Nanobody variants against the carbohydrate-binding module of CelK

The target was the carbohydrate-binding module of the Clostridium thermocellum cellulase CelK (UniProt A3DCH1).

Target sequence: NDLLYERTFDEGLCFPWHTCEDSGGKCDFAVVDVPGEPGNKAFRLTVIDKGQNKWSVQMRHRGITLEQGHTYTVRFTIWSDKSCRVYAKIGQMGEPYTEYWNNNWNPFNLTPGQKLTVEQNFTMNYPTDDTCEFTFHLGGELAAGTPYYVYLDDVSLYDP

Starting nanobody (VHH): QLQLVESGGGLVQPGGSLRLSCEASGFTFSDYSMAWYRQAPGKQRELVAFISSSGSYTYADSVKGRFTISRDNAKNTVYLQMNSLRPEDTAIYYCAKDRETPWGNEEYWGKGTPVTVSS

Structure prediction before any mutation:
Amino acid sequence: NDLLYERTFDEGLCFPWHTCEDSGGKCDFAVVDVPGEPGNKAFRLTVIDKGQNKWSVQMRHRGITLEQGHTYTVRFTIWSDKSCRVYAKIGQMGEPYTEYWNNNWNPFNLTPGQKLTVEQNFTMNYPTDDTCEFTFHLGGELAAGTPYYVYLDDVSLYDP
Amino acid sequence: QLQLVESGGGLVQPGGSLRLSCEASGFTFSDYSMAWYRQAPGKQRELVAFISSSGSYTYADSVKGRFTISRDNAKNTVYLQMNSLRPEDTAIYYCAKDRETPWGNEEYWGKGTPVTVSS
């Protein structure tokens, strides 16, 4: 059972994935064909201005409930046309912003021309929380020289 | 002072139309994404429509083809045109903008405008 409503983008749809622009951050989004992969589409974020903070540019999926005691599998494929970093997390979308998964507090490094596929497990050890989001922070010090693209595909938050 | 003021809600029969407006002040409107959410009694708020600062948009499947989000940066206003209204569209509608916090951002909400669709 997967907690995400939209995972593959192959129908040309992205809802509920959307963006955040804050503290000078600026970005836009589209669902685009992946070159060399007939029938495959991805969510493409255009990073236009990195803003002041890591969270100033985001792509995110809200409407997630994490149940206490469950072990989830996080999976996604992400790439960029520039060397940049991405801080991925699953956690509360408001105060106190508890992060339930965040790759042990480490951003991922993206290398041009290389897709990164991530797959990790985590156990929800906190009380059940229906205020969660899956988000990718791309602003501030994480960013490359703008403008550039970041692509997300085959994203999953699976509860066996 | 940051403000989001929704208007345009009301009582309407099924199949009718309403146009919601959200007038914004206290920030540089053209720099920010805006969204419409709705909340029916006893339910969580749900995203209905989203528009980026550059004008790209997305809609919930339940409203696609019936609702249109738009923005007029000269008037600092975001709109939601709601056509072919159904009883399940009954909710308080909120416009939203992200705001900064020391730990990240969260959405700032207007007071909402109620919409009731009934015979």
């Amino acid at each position: 059972n997967d907690l995400l409503y939209e995972r593959t983008f192959d129908e040309g749809l992205c809802f509920p994935w959307h963006t955040c622009e804050d503290s000078g951050g600026k970005c836009d989004f589209a669902v685009v064909d992946v070159p060399g992969e007939p029938g495959n589409k991805a969510f493409r974020l255009t990073v236009i201005d990195k803003g002041q903070n890591k969270w100033s540019v985001q792509m995110r999926h809200r409407g997630i409930t994490l149940e206490q005691g469950h072990t989830y599998t996080v999976r996604f494929t992400i790439w960029s046309d520039k060397s940049c970093r991405v801080y991925a997390k699953i956690g509360q979308m408001g105060e106190p912003y508890t992060e339930y998964w965040n790759n042990n507090w480490n951003p991922f490094n993206l290398t041009p021309g290389q897709k990164l596929t991530v797959e990790q497990n985590f156990t929800m050890n906190y009380p059940t929380d229906d205020t969660c989001e899956f988000t990718f922070h791309l602003g501030g010090e994480l960013a490359a020289g703008t403008p550039y693209y970041v692509y997300l595909d085959d994203v999953s938050l699976y509860d066996p | 002072q940051l403000q989001l003021v929704e208007s345009g809600g009301g009582l309407v029969q099924p199949g009718g139309s309403l146009r919601l407006s959200c007038e914004a002040s206290g920030f540089t409107f053209s720099d920010y994404s805006m969204a419409w959410y709705r909340q029916a009694p006893g339910k969580q708020r749900e995203l209905v429509a989203f528009i980026s600062s550059s004008g790209s948009y997305t809609y919930a499947d339940s409203v696609k083809g019936r609702f249109t989000i738009s923005r007029d940066n000269a008037k600092n206003t975001v709109y939601l045109q709601m056509n072919s209204l159904r009883p399940e569209d009954t909710a308080i509608y909120y416009c939203a903008k992200d705001r900064e916090t020391p730990w990240g951002n969260e959405e700032y909400w207007g007071k909402g405008t109620p919409v009731t669709v009934s015979s």

The site lay across target strands bearing H18, T19, C20, E21, D28, F29 and R60, and extended into loops bearing F15, D22, S23, W55, R62 and Y97. It thus combined acidic, basic and aromatic surfaces. The starting nanobody met it with all three CDRs and part of the framework.

Residues are numbered sequentially along each chain, not by an antibody scheme. Each round mutated the best design so far, called the parent. None of these nanobodies was made or assayed, and all structures and binding effects are computed predictions.

Round 1. N105->R, in CDR3, gave a far poorer predicted binder. In the parent, N105 had rested against target W55 and hydrogen-bonded to target Q58, with a backbone hydrogen bond to target Y97. The arginine variant could not be placed reliably on the target. A long, positive side chain may have been hard to accommodate near target R60. The parent was retained.

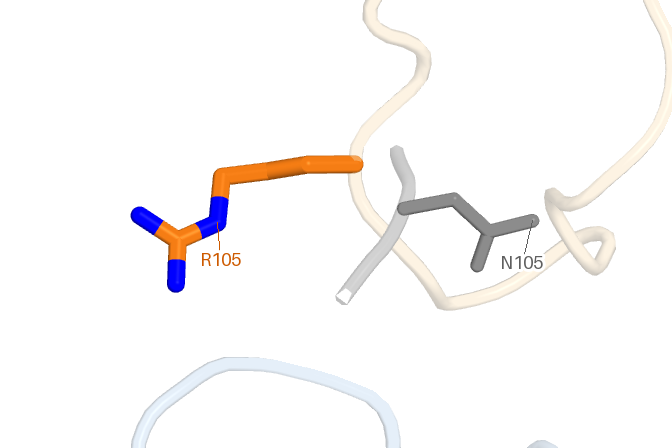
N105->R with the parent laid onto the new pose, the old side chain gray and the new one orange; target residues, blue in close-ups, are too distant to appear here. Throughout, dashed lines are the polar contacts of just the one model drawn; the text counts only contacts that most of the models share.

Round 2. With N105->T, the nanobody became a much better predicted binder. Threonine kept the backbone hydrogen bond to target Y97 and lay against target C20 and D22, in place of the asparagine's contacts with W55 and Q58. Elsewhere, binder T101 gained a hydrogen bond to target Y97, and binder S56 gained one to the backbone of target F29. The compact, beta-branched side chain probably fitted this spot better and may have steadied the loop. This variant became the parent.

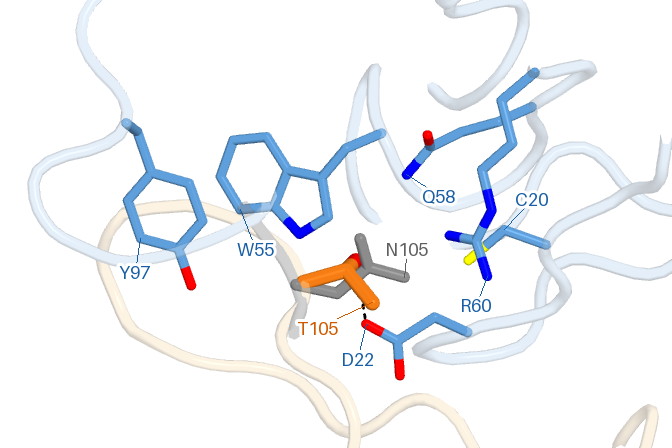
N105->T among target C20, D22, W55, Q58, R60 and Y97.

Round 3. The CDR2 mutation F50->A made a much poorer predicted binder and was dropped. The phenylalanine ring had covered target H18, T19 and F29. Without it, the nanobody adopted a different pose, in which A50 touched target L13 and F15. A methyl group cannot fill the space of a ring, and the shift suggested that this packing helped hold the binder in register on the strands.

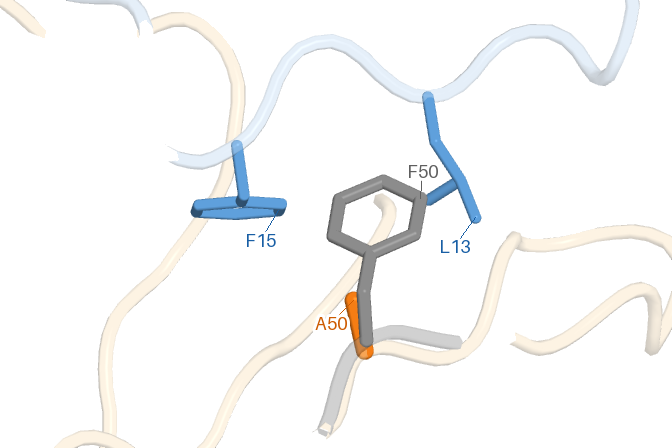
F50->A near target L13 and F15, with the parent overlaid on the new pose.

Round 4. T58->G, also in CDR2, produced a far poorer predicted binder. Binder T58 had hydrogen-bonded to the backbone of target F15 while touching both F15 and F29 of the target. No dependable pose emerged for the glycine variant. Losing the hydroxyl and methyl groups likely removed polar and nonpolar contact together, and glycine may also have loosened the backbone. T58 stayed.

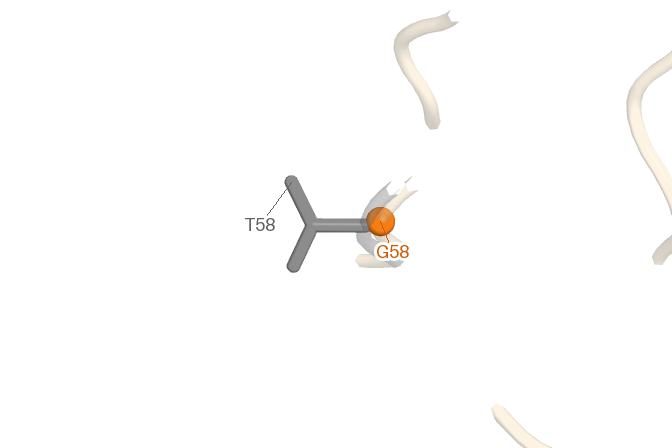
T58->G with the parent overlaid on the new pose and no target residue near enough to draw.

Round 5. The variant carrying S33->K in CDR1 was a much poorer predicted binder. The parent's S33 had made a backbone hydrogen bond to target E21. Although lysine could in principle pair with that glutamate, the modelled complex was too uncertain to assign contacts. The likely problem was length, since a residue already so close to the target has little room to grow. The parent was unchanged.

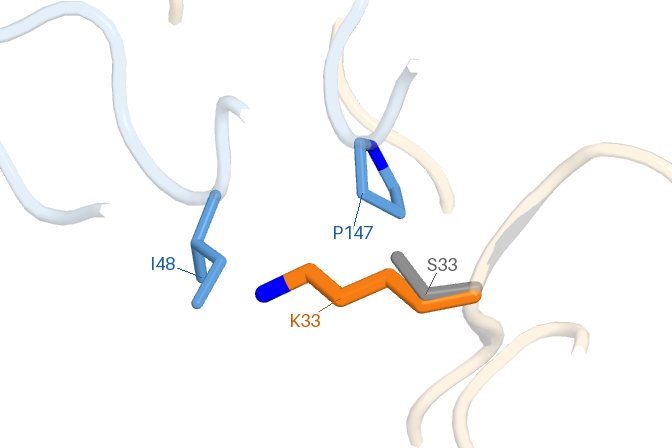
S33->K with target I48 and P147, the parent superposed on the new pose.

Round 6. A far poorer predicted binder resulted from S52->K in CDR2. Serine had hydrogen-bonded to target D28 and sat against target F29, whereas the lysine variant found no convincing placement. A charge opposite to that of D28 apparently could not substitute for a small hydroxyl at the proper distance. The mutation was discarded.

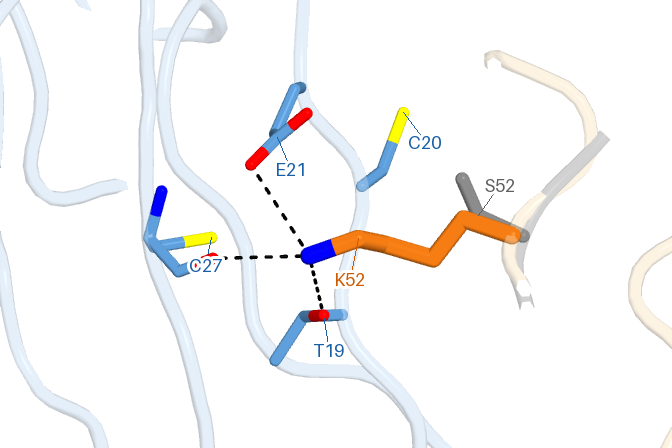
S52->K with target T19, C20, E21 and C27, the parent superposed on the new pose.

Round 7. E100->S, in CDR3, yielded a better predicted binder. The glutamate had pressed against target D22 and S23, bringing its negative charge close to that of D22. Serine instead hydrogen-bonded to target D22, S23 and W55, and added a backbone hydrogen bond to D22. The gain plausibly came from replacing a repelling carboxylate with a small hydrogen-bond donor. S100 joined T105 in the parent.

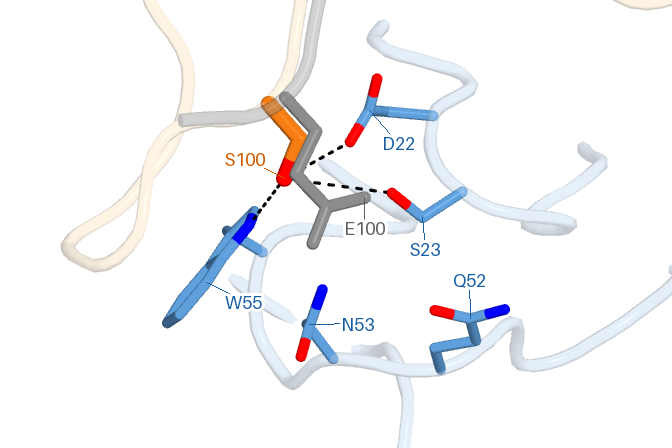
E100->S beside target D22, S23, Q52, N53 and W55.

Round 8. Together, Y32->K/T105->D gave a much poorer predicted binder. Binder Y32 had only grazed target E21, D22 and S23, and K32 formed a salt bridge with D22. Binder D105, however, put a negative charge beside that same aspartate. It made a backbone hydrogen bond there but lost the threonine's contacts with target C20, W55, Q58 and Y97. Binder D98 and R99 gained contacts among the target arginines, while binder L47, T58 and D61 lost packing against target H18, F15 and Y5, respectively. Repulsion and lost contacts may have outweighed the new salt bridges, though neither mutation was tried alone. Neither was kept.

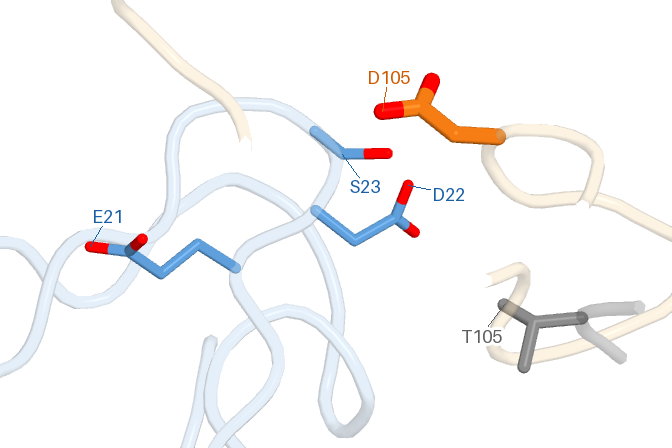
T105->D near target E21, D22 and S23, with the parent laid onto the new pose.

Round 9. The CDR1 pair S33->R/A35->W left the nanobody a far poorer predicted binder. In the parent, S33 hydrogen-bonded to target E21, and A35 had no lasting contact with the target. The double mutant had no trustworthy pose. Crowding by arginine would agree with the lysine result at position 33, but the effect of tryptophan could not be separated from it. The parent stood.

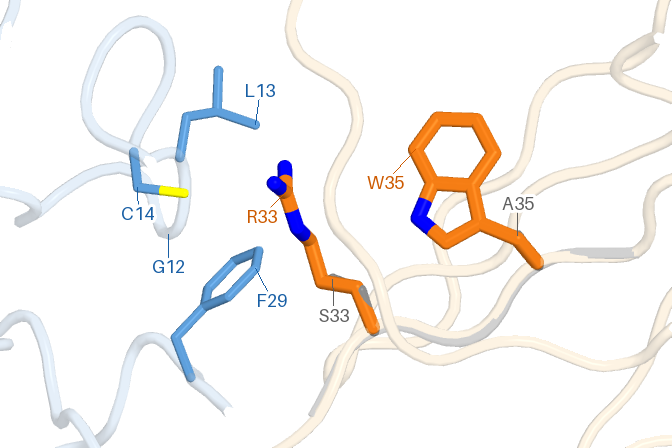
S33->R/A35->W with target G12, L13, C14 and F29, the parent overlaid on the new pose.

Round 10. Combining A35->F/D98->I made a much poorer predicted binder. Binder D98, in CDR3, had formed a salt bridge with target R60 and touched target C20, while binder A35 made no steady contact. The variant's position on the target was unresolved. Removing the acidic partner of R60 was a plausible cause, although the added ring at position 35 could also have contributed. Both mutations were set aside.

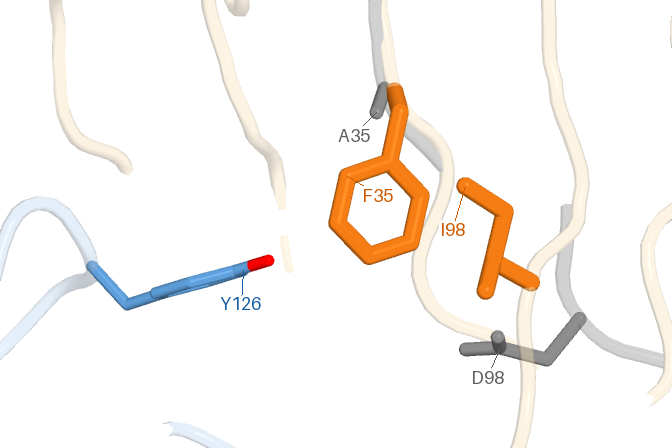
A35->F/D98->I with target Y126, the parent overlaid on the new pose.

Round 11. The A35->Y/Y57->T variant was a better predicted binder. Where alanine had made no steady contact, Y35 lay against target H18 and hydrogen-bonded to target R60. Binder position 57, in CDR2, only brushed target F29 before and after. Framework K64 gained contact with target L13. Binder L47 and T58 lost their packing on target H18 and F15, respectively, and binder S100 lost its backbone hydrogen bond to target D22. The contacts pointed toward Y35, whose ring and hydroxyl suited its neighbors, but the gain could be assigned only to the pair. The result also showed that a ring could fit at position 35, so bulk there need not explain rounds 9 and 10. Both mutations entered the parent.

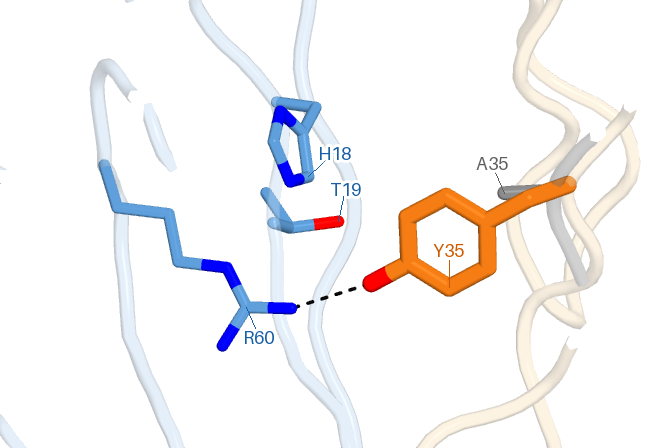
A35->Y beside target H18, T19 and R60.

Round 12. S33->Y/S56->Y resulted in a far poorer predicted binder. Binder S33 had hydrogen-bonded to target E21, and binder S56 had hydrogen-bonded to target D28 while touching target F29. With the tyrosines, no reliable complex was modelled. Tyrosine retains a hydroxyl but carries it much farther from the backbone, probably too far for at least one of these positions. Each variant that enlarged S33 had fared poorly, although only lysine had been tried alone. The serines stayed.

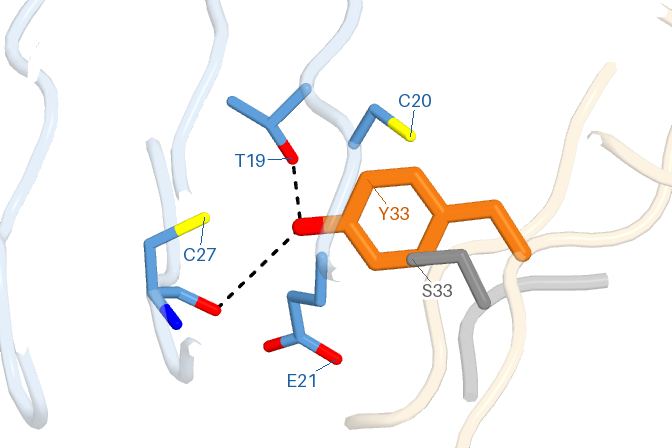
S33->Y with target T19, C20, E21 and C27.

Round 13. With S56->M/T105->L, the design was a much poorer predicted binder. M56 still touched target F29 but lost the hydrogen bond to target D28. L105 preserved the threonine's contacts with target D22 and Y97 and also reached target W55. In CDR2, S52 lost its hydrogen bond to target D28 as S54 gained one, and T58 exchanged its bond to the backbone of target F15 for packing. Binder D31 gained a salt bridge with target K26. The disturbed CDR2 hydrogen bonds seemed the likelier cost, but a penalty from the larger leucine could not be excluded. The parent was retained.

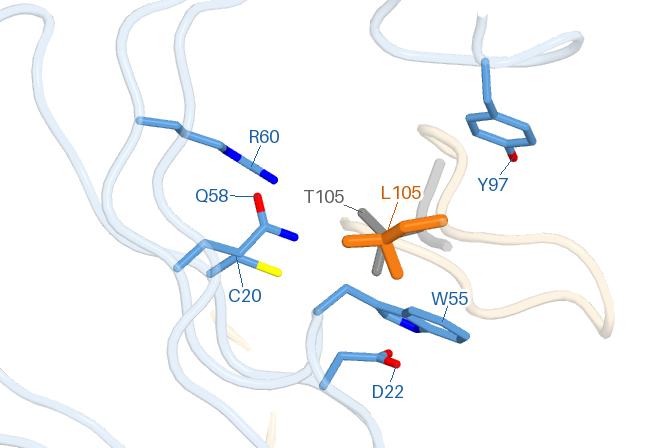
T105->L among target C20, D22, W55, Q58, R60 and Y97.

Round 14. T57->L/D98->F gave a far poorer predicted binder and was not carried forward. Binder T57 had made only glancing contact with target F29, whereas binder D98 had paired with target R60 and rested on target C20. The variant could not be positioned with any certainty. As in round 10, a hydrophobic replacement for D98 accompanied a large loss, which suggested that the salt bridge mattered, though neither round isolated it.

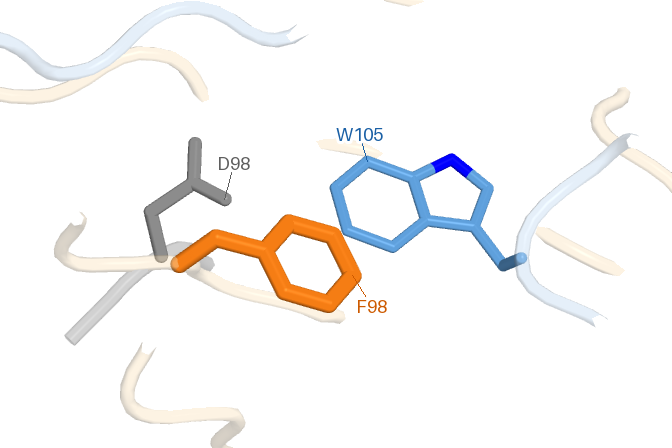
D98->F with target W105, the parent superposed on the new pose.

The best design overall was the parent from round 11, carrying A35->Y/Y57->T/E100->S/N105->T. It was a far better predicted binder than the starting nanobody, and its interface was modelled with confidence.

Final sequence: QLQLVESGGGLVQPGGSLRLSCEASGFTFSDYSMYWYRQAPGKQRELVAFISSSGSTTYADSVKGRFTISRDNAKNTVYLQMNSLRPEDTAIYYCAKDRSTPWGTEEYWGKGTPVTVSS

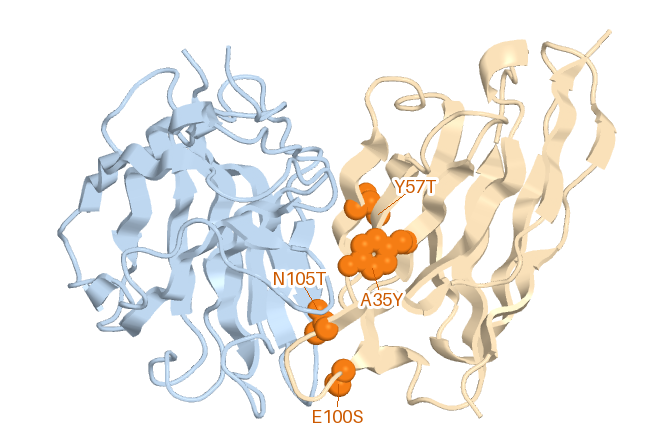
The whole final complex, with the target pale blue, the binder pale orange and the side chains that differ from the start as orange spheres.

For this target, the predictions favored small hydroxyl side chains facing the acidic residues: binder S33 and S53 at target E21, binder S52 and S56 at target D28, and binder S100 at target D22 and S23. They favored aromatic rings over the strand around target H18, with binder F50 also covering target T19 and F29, and binder Y35, introduced alongside T57, reaching target R60. Threonine was preferred at binder position 58, against target F15 and F29, and at position 105, between target D22 and Y97. The binder's acidic D98 and E107 paired with target R60 and R62, respectively, and framework residues extended the interface to target Y5, L13, F15 and D130.

The predictions disfavored trimming binder F50 or T58, placing negative charge beside target D22, and putting long basic residues at binder positions 33, 52 or 105, even with a target acid nearby. On the weaker evidence of paired mutations, they also disfavored hydrophobic replacements for binder D98 and larger side chains in place of binder S56.